The target is a putative DNA-binding protein from Desulfurococcus amylolyticus: MNGFKGHGCRKGWRGGRPPVPRRVEFFYGNIVFIPSTLYFQHSVFNGIVLFHDELEAFRLAYLEGLNVREASARMNVSEATYWRILDSARRKIAEALAYTKPIIILPREPPRETPPDIEGDEKKS

The starting binder is a 115-residue nanobody: QVQLQESGGGLVQAGGSLRLSCAVSGISVSSLINYWYRQAPGKQRELVAIIFGGNVILYADSAKGRFTISRDNTKNTVYLQMDNLKPEDTAVYYCNAYRRKRYYWGQGTQVTVSS

In silico complex, binder last:
């Protein structure tokens, strides 16, 4: 967990209270998948950005097998919003695989600062 | 202690160039995924470019063909060369790095492009 539940877009706040962020249960961090055929070429690519919420929706549907009602509740979004997130994830993954593009996994809003409690939790590798 | 410090921002006429630098201390830049982000007034922070692994570079569409990200491992510094600047490139530019579940940010450097 990144120290806060989800990270909402600044623009999404309405009605005089902060927007309720999309819930993402996993900390995915930043990951890059590079097709091996591209790894040995020039280093400049057109990659597909898959955001943490998109990957979460994809995981809930296909690894946990949740229906739209269950998954939207888990992510704290409407069913309509969950469907749009999942549809975006599916289209991005299909494009990356079909057209041999890197997939870049990023938070939609990366944290502005390192959370205060994370410094002692560093894994050695 | 890992620290990132941007420099090289300023005021430039449209069509001009600037080179931003991100000096990194406390860790080798070669062990990081390095990012440039920017945030224009009233907009969300957006990705500009990524460099990692020494030979993998990705650009956002708005930066492609005009901006070049690079690293100098001897100086432990990440660069963003910005050419053919347009008023819509006006923003605070942030150096960012990610490693082992930790995010590192610089303080940002202002780039202002006048017409």
């Amino acid at each position: 967990m990144n120290g806060f539940k989800g990270h909402g877009c600044r623009k999404g706040w309405r009605g005089g209270r902060p927007p309720v962020p999309r819930r993402v249960e996993f900390f995915y961090g930043n990951i890059v998948f590079i097709p091996s055929t591209l790894y040995f070429q020039h280093s400049v690519f057109n990659g597909i950005v898959l955001f943490h919420d998109e990957l979460e929706a994809f995981r809930l549907a296909y690894l946990e097998g949740l229906n739209v009602r269950e998954a939207s509740a888990r992510m704290n979004v409407s069913e309509a919003t969950y469907w749009r997130i999942l549809d975006s994830a599916r289209r991005k993954i299909a494009e990356a695989l079909a057209y041999t593009k890197p997939i870049i996994i990023l938070p939609r809003e990366p944290p502005r600062e390192t959370p205060p409690d994370i410094e002692g939790d560093e894994k050695k590798s | 202690q890992v620290q990132l410090q941007e420099s090289g921002g300023g005021l430039v006429q449209a069509g001009g160039s600037l080179r931003l630098s991100c000096a990194v201390s406390g860790i080798s830049v070669s062990s990081l995924i390095n990012y440039w982000y920017r945030q224009a007034p009233g907009k969300q922070r957006e990705l500009v470019a990524i460099i990692f692994g020494g030979n993998v570079i990705l650009y956002a569409d708005s930066a492609k063909g005009r901006f070049t990200i690079s690293r100098d491992n001897t100086k432990n510094t990440v660069y963003l060369q910005m050419d053919n600047l347009k008023p819509e490139d006006t923003a605070v530019y942030y150096c960012n790095a990610y490693r082992r579940k930790r995010y590192y940010w610089g303080q940002g450097t202002q780039v202002t492009v006048s017409s």

Numbering is sequential along each chain, with no antibody scheme. All structures and effects on binding here are computed rather than measured.

The site has two main parts. On one side, the binder's CDR2 lies against hydrophobic strand and loop residues of the target: V32, I34, V44, F45 and I104. On the other, CDR3 and framework residues meet the target's F27–N30 loop and a proline-rich stretch including P107, P110 and P111. Binder Y35, in CDR1, and Y103, in CDR3, both hydrogen-bond to target N30.

Each variant is built on, and compared with, the running best, initially the starting binder.

## Variant 1: R100S

R100S, in CDR3, is predicted to leave binding about the same. The arginine only grazes target E122 and the serine finds no steady partner, so there is probably little to lose. The substitution is not kept.

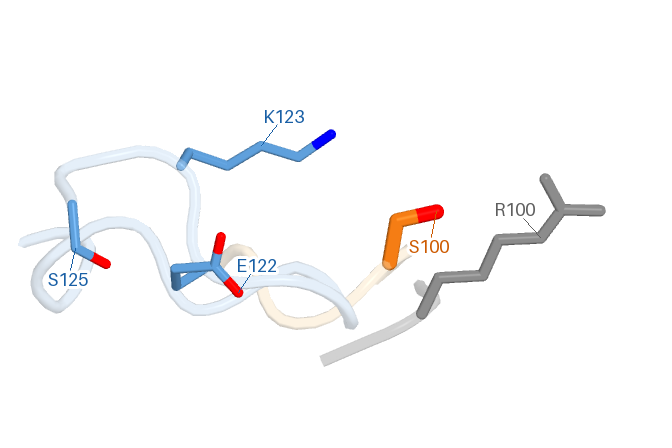
R100S near target E122, K123 and S125, with the old side chain gray, the new one orange and target residues blue. Each close-up shows one of several predicted models, with close polar atoms joined by dashes; some don't hold up in repeat predictions, and the text doesn't count them.

## Variant 2: R100S and Y103Q

Pairing R100S with Y103Q is predicted to diminish binding. Binder Y103 rests against target F27, P107 and P111 and hydrogen-bonds to N30, whereas glutamine merely brushes target N30 and I118 in a shifted pose. Since R100S alone is neutral, losing the tyrosine is the likely cause.

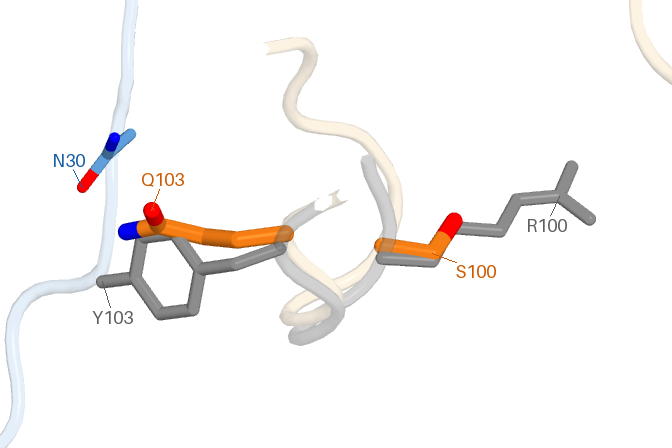
Y103Q and R100S with target N30, the old binder laid onto the new pose.

## Variant 3: G53L and N55S

The CDR2 pair G53L and N55S is computed to be neutral. Neither original residue has a steady partner, while L53 packs against target Y39 and S55 hydrogen-bonds to target H42. Binder R102 loses target E119. New contacts need not bring a net gain, and the pair is dropped.

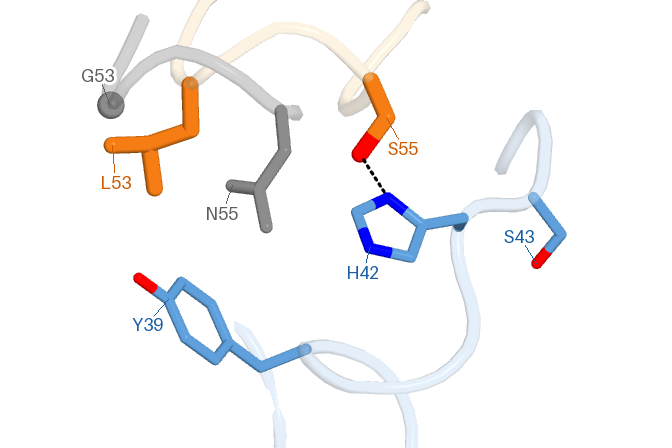
N55S and G53L beside target Y39, H42 and S43.

## Variant 4: I33K

Predicted binding is essentially unchanged by I33K in CDR1. Lysine, like isoleucine, only skims target N30, so the added charge apparently finds no use.

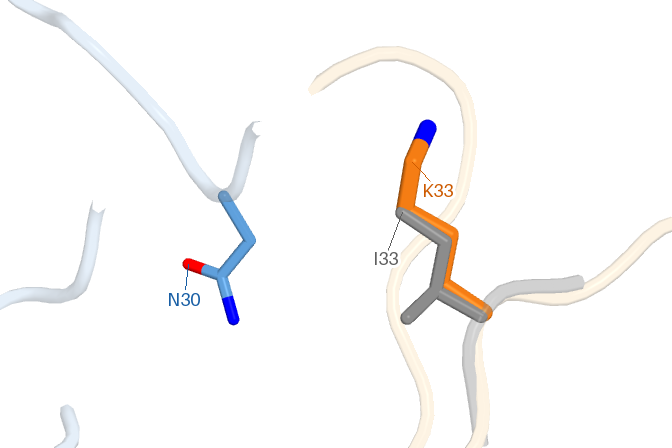
I33K beside target N30.

## Variant 5: Y59F and Y98L

Y59F in CDR2 with Y98L in CDR3 is computed to be unfavorable. Phenylalanine preserves the packing against target V44. Leucine keeps target N30 but loses F27 and G29, and the pose shifts. That lost packing may contribute, although neither substitution is tested alone.

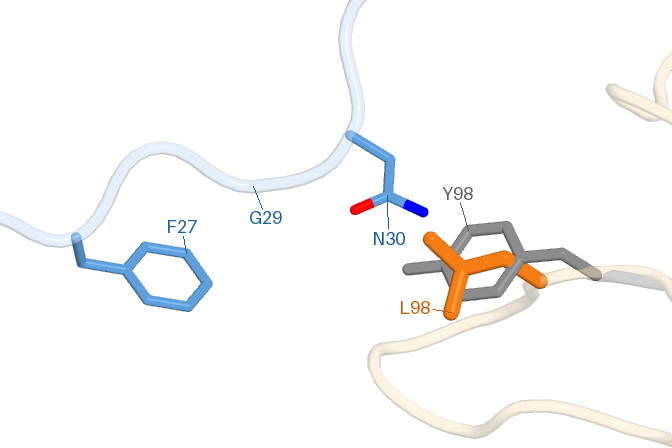
Y98L with target F27, G29 and N30.

## Variant 6: I57V and Y98T

Together, I57V and Y98T are predicted to make little difference. In CDR2, valine retains both the packing against target V44 and the backbone hydrogen bond to target F45. Threonine gives up target F27 and G29, just as leucine does, so those losses alone cannot explain variant 5.

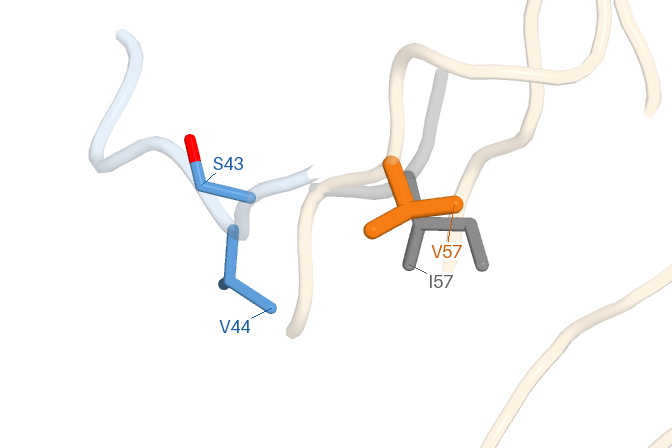
I57V beside target S43 and V44.

## Variant 7: N55S and R100S

Combining N55S with R100S is computed to be neutral. Binder S55 lightly touches target I34, Y39, F45 and their neighbors, while S100 again has no steady partner. Such glancing contacts seem to add little.

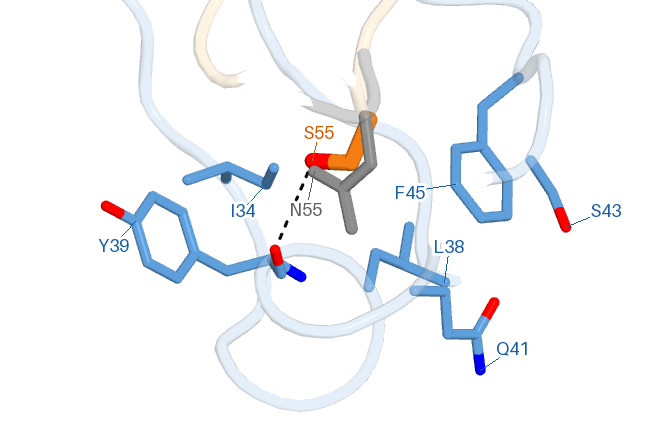
N55S among target I34, L38, Y39, Q41, S43 and F45, the old binder laid onto the new pose.

## Variant 8: N55D

N55D has no clear effect on predicted binding. Neither the amide nor the carboxylate holds a steady target contact, which may explain why the charge is tolerated. The starting binder remains the running best.

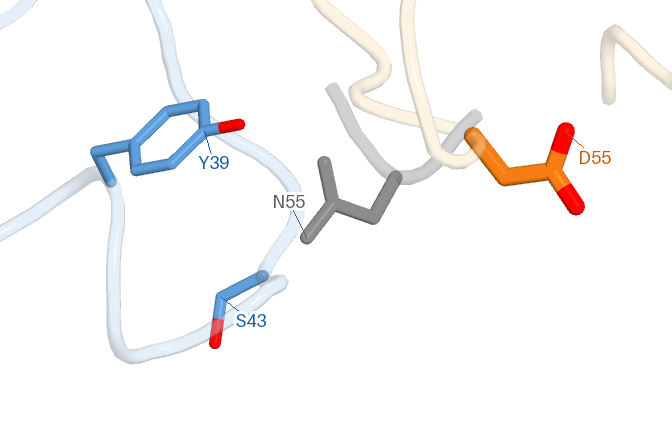
N55D near target Y39 and S43.

## Variant 9: I33Q and L58W

I33Q with L58W is predicted to boost binding. Where isoleucine only skims target N30, glutamine packs against it and hydrogen-bonds to its backbone, a natural role for an amide. In CDR2, tryptophan trades leucine's contacts with target F45 and I104 for hydrophobic V49. The pose shifts, and binder N55 gains a backbone hydrogen bond to target F45. Either substitution could be responsible, and both pass into the new running best.

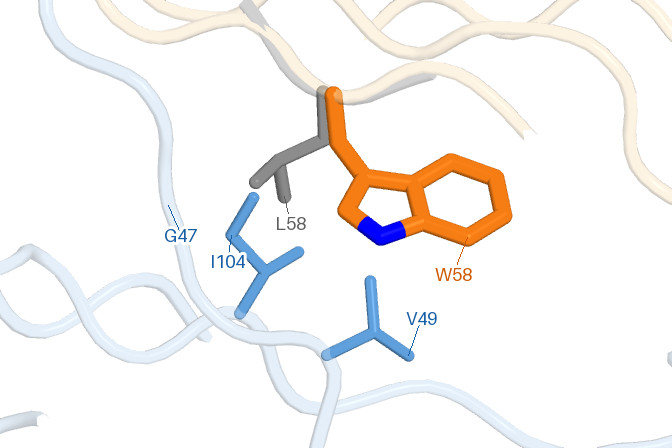
L58W with target G47, V49 and I104, the old binder laid onto the new pose.

## Variant 10: V56K and Y98R

Adding V56K and Y98R is computed to be neutral. Binder V56 packs against target I34, P102 and I104. Lysine keeps I34, reaches target Y39 and F45, and hydrogen-bonds to the backbone of target Y39 and H42. Arginine retains the tyrosine's packing against target G29 and N30 and adds a hydrogen bond to N30. As the pose shifts, however, binder Y35 and I50 lose target L106 and I104 respectively, perhaps offsetting the gains. Neither substitution is kept.

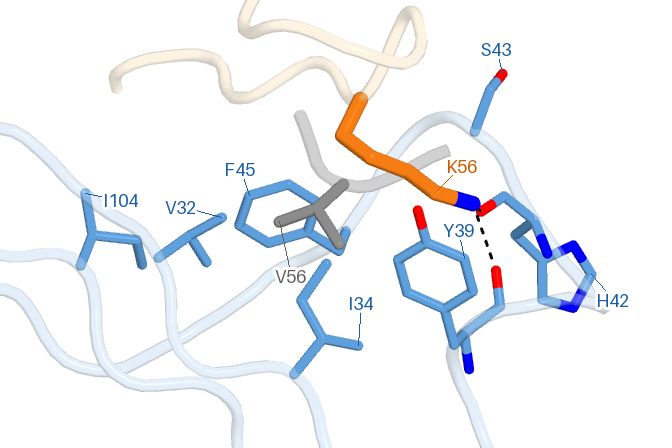
V56K with target V32, I34, Y39, H42, S43, F45 and I104.

## Variant 11: I50M and Y103A

I50M in CDR2 with Y103A is predicted to diminish binding. Methionine keeps target I104 but loses L106. Alanine still touches target P111 and bonds to T114 through its backbone, but lacks the ring's contacts with target F27, N30, P107 and P110. The pose shifts, and both losses may contribute.

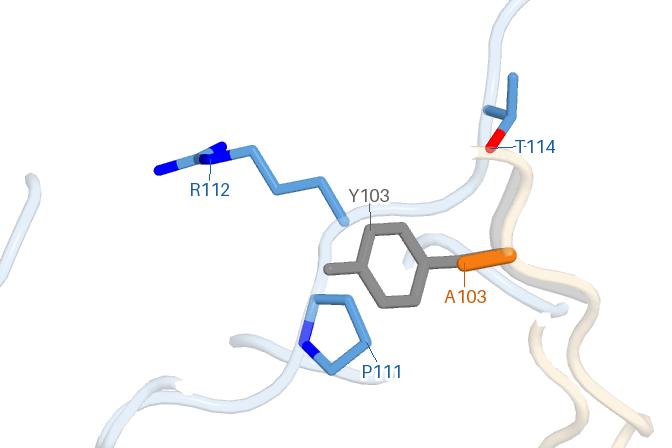
Y103A with target P111, R112 and T114, the old binder laid onto the new pose.

## Variant 12: F52S and N55H

The CDR2 pair F52S and N55H is computed to be favorable. Serine surrenders the phenylalanine's packing against target V32 and I34, only brushing V32. Histidine loses the asparagine's backbone bond to target F45 but packs against both Y39 and F45, aromatic partners that suit its ring. A smaller residue 52 may let the loop settle into the shifted pose, though the two effects cannot be separated. Both join I33Q and L58W in the running best.

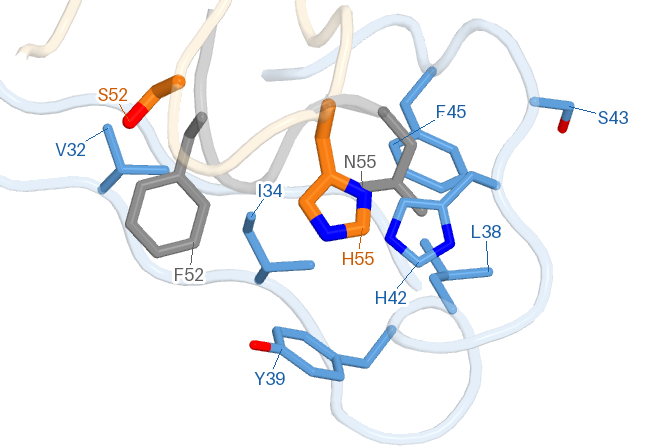
N55H and F52S with target V32, I34, L38, Y39, H42, S43 and F45.

## Variant 13: Y98L and Y103N

Y98L with Y103N is predicted to diminish binding sharply. Leucine loses target G29, and of the tyrosine's packing partners, N103 retains only target P111. The pose shifts, and target N30 loses its hydrogen bonds to both binder Y103 and Y35. Asparagine is probably too small to span the surface the ring covers.

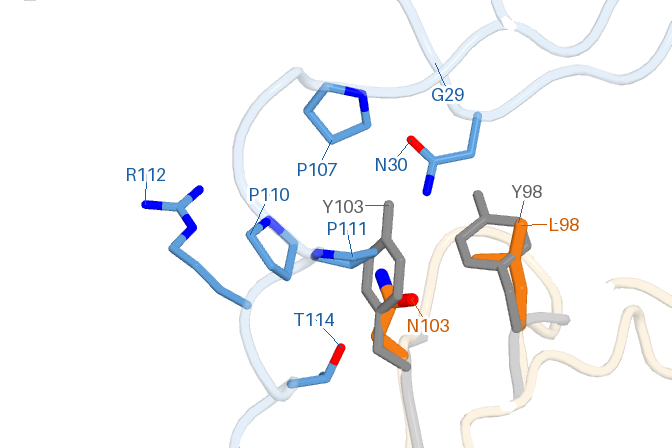
Y103N and Y98L with target G29, N30, P107, P110, P111, R112 and T114.

## Variant 14: Y98L and K101R

Within CDR3, Y98L plus K101R is computed to be unfavorable. Leucine again loses target G29, while arginine keeps the lysine's contact with target F27 but not I118. Target N30 also loses its hydrogen bond to binder Y35 and its packing with binder Y103, suggesting that some of the cost is indirect.

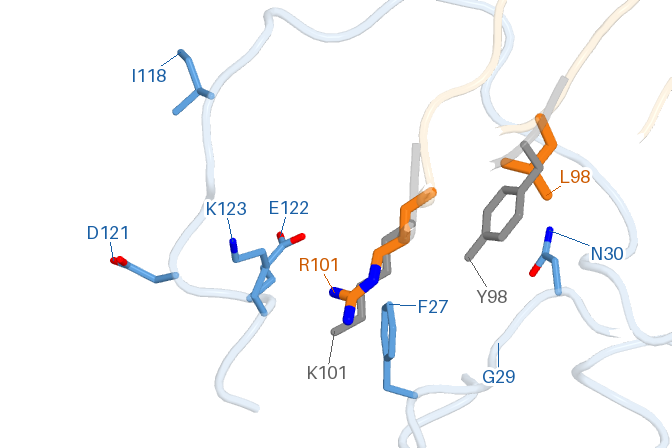
K101R and Y98L with target F27, G29, N30, I118, D121, E122 and K123.

## Variant 15: Y35G and Y98H

Y35G with Y98H is computed to be strongly unfavorable. Glycine has no side chain to replace the tyrosine's hydrogen bond to target N30 or its packing against L106, and binder Q33 lets go of N30 too. Histidine loses target G29 and gains a bond to N30, apparently too little to compensate.

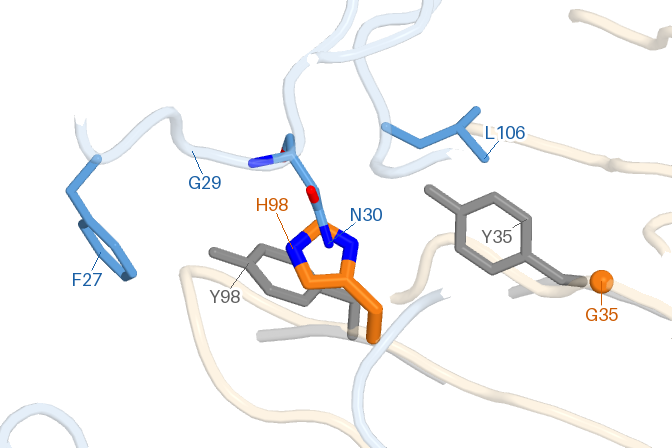
Y98H and Y35G with target F27, G29, N30 and L106.

## Variant 16: R100E and Y103L

R100E and Y103L together are predicted to diminish binding greatly. Glutamate loses only a faint contact with target E122, though a charge penalty cannot be excluded. Leucine keeps target P111 but loses F27, N30, P107 and P110, suggesting that hydrophobicity alone cannot replace this tyrosine.

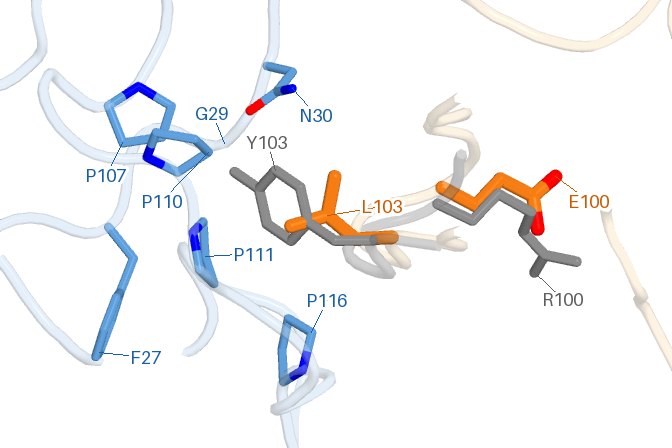
Y103L and R100E with target F27, G29, N30, P107, P110, P111 and P116.

## Variant 17: I57L

I57L is predicted to boost binding. Isoleucine here packs against target V32 and I104 and shares a backbone hydrogen bond with target G47. Leucine keeps all of this and also reaches target I34 and P102. The two are isomers, so the gain probably comes from branching that better fits this hydrophobic patch. The substitution is kept.

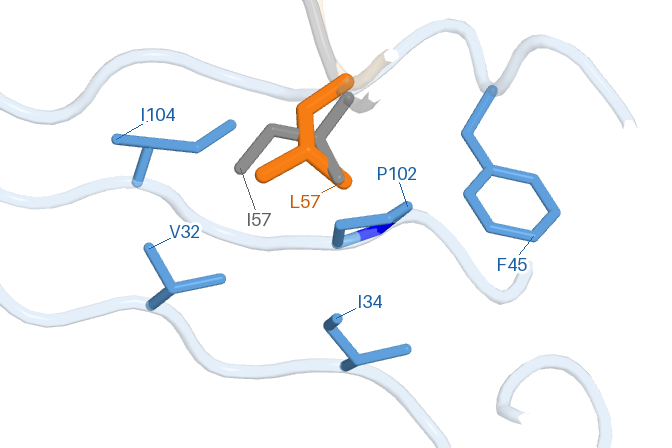
I57L with target V32, I34, F45, P102 and I104.

## The overall best

The best design carries I33Q, F52S, N55H, I57L and L58W. Its interface is modelled with confidence, and it is predicted to bind far better than the starting binder.

Its sequence is: QVQLQESGGGLVQAGGSLRLSCAVSGISVSSLQNYWYRQAPGKQRELVAIISGGHVLWYADSAKGRFTISRDNTKNTVYLQMDNLKPEDTAVYYCNAYRRKRYYWGQGTQVTVSS

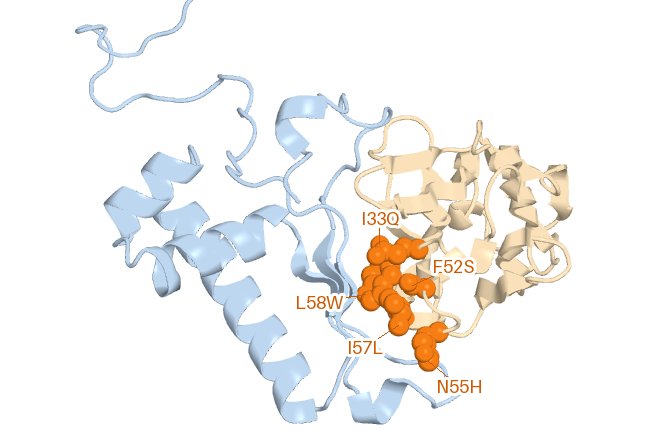
The final complex, with the target pale blue, the binder pale orange and side chains that differ from the start as orange spheres.

## What this target wants

Around target N30, the predictions favor side chains that both pack and hydrogen-bond: binder Q33, Y35 and Y103. Y103 also lays its ring across target F27 and the proline-rich loop, which binder Y37 and W105 help to cover.

In CDR2, they favor hydrophobic side chains of the proper shape. Binder L57, against target V32, I34, P102 and I104, is the only gain isolated by a single substitution. Binder H55 against target Y39 and F45 is favored together with a small S52, and binder W58 against target V49 together with Q33.

The predictions argue against replacing binder Y103 with a smaller, nonaromatic residue, reducing Y35 to glycine, or placing leucine at 98, although each is tested only with another substitution. Threonine and arginine at binder position 98 are tolerated in their pairs, and serine at 100 appears to cost nothing, but none of those variants offers a predicted gain.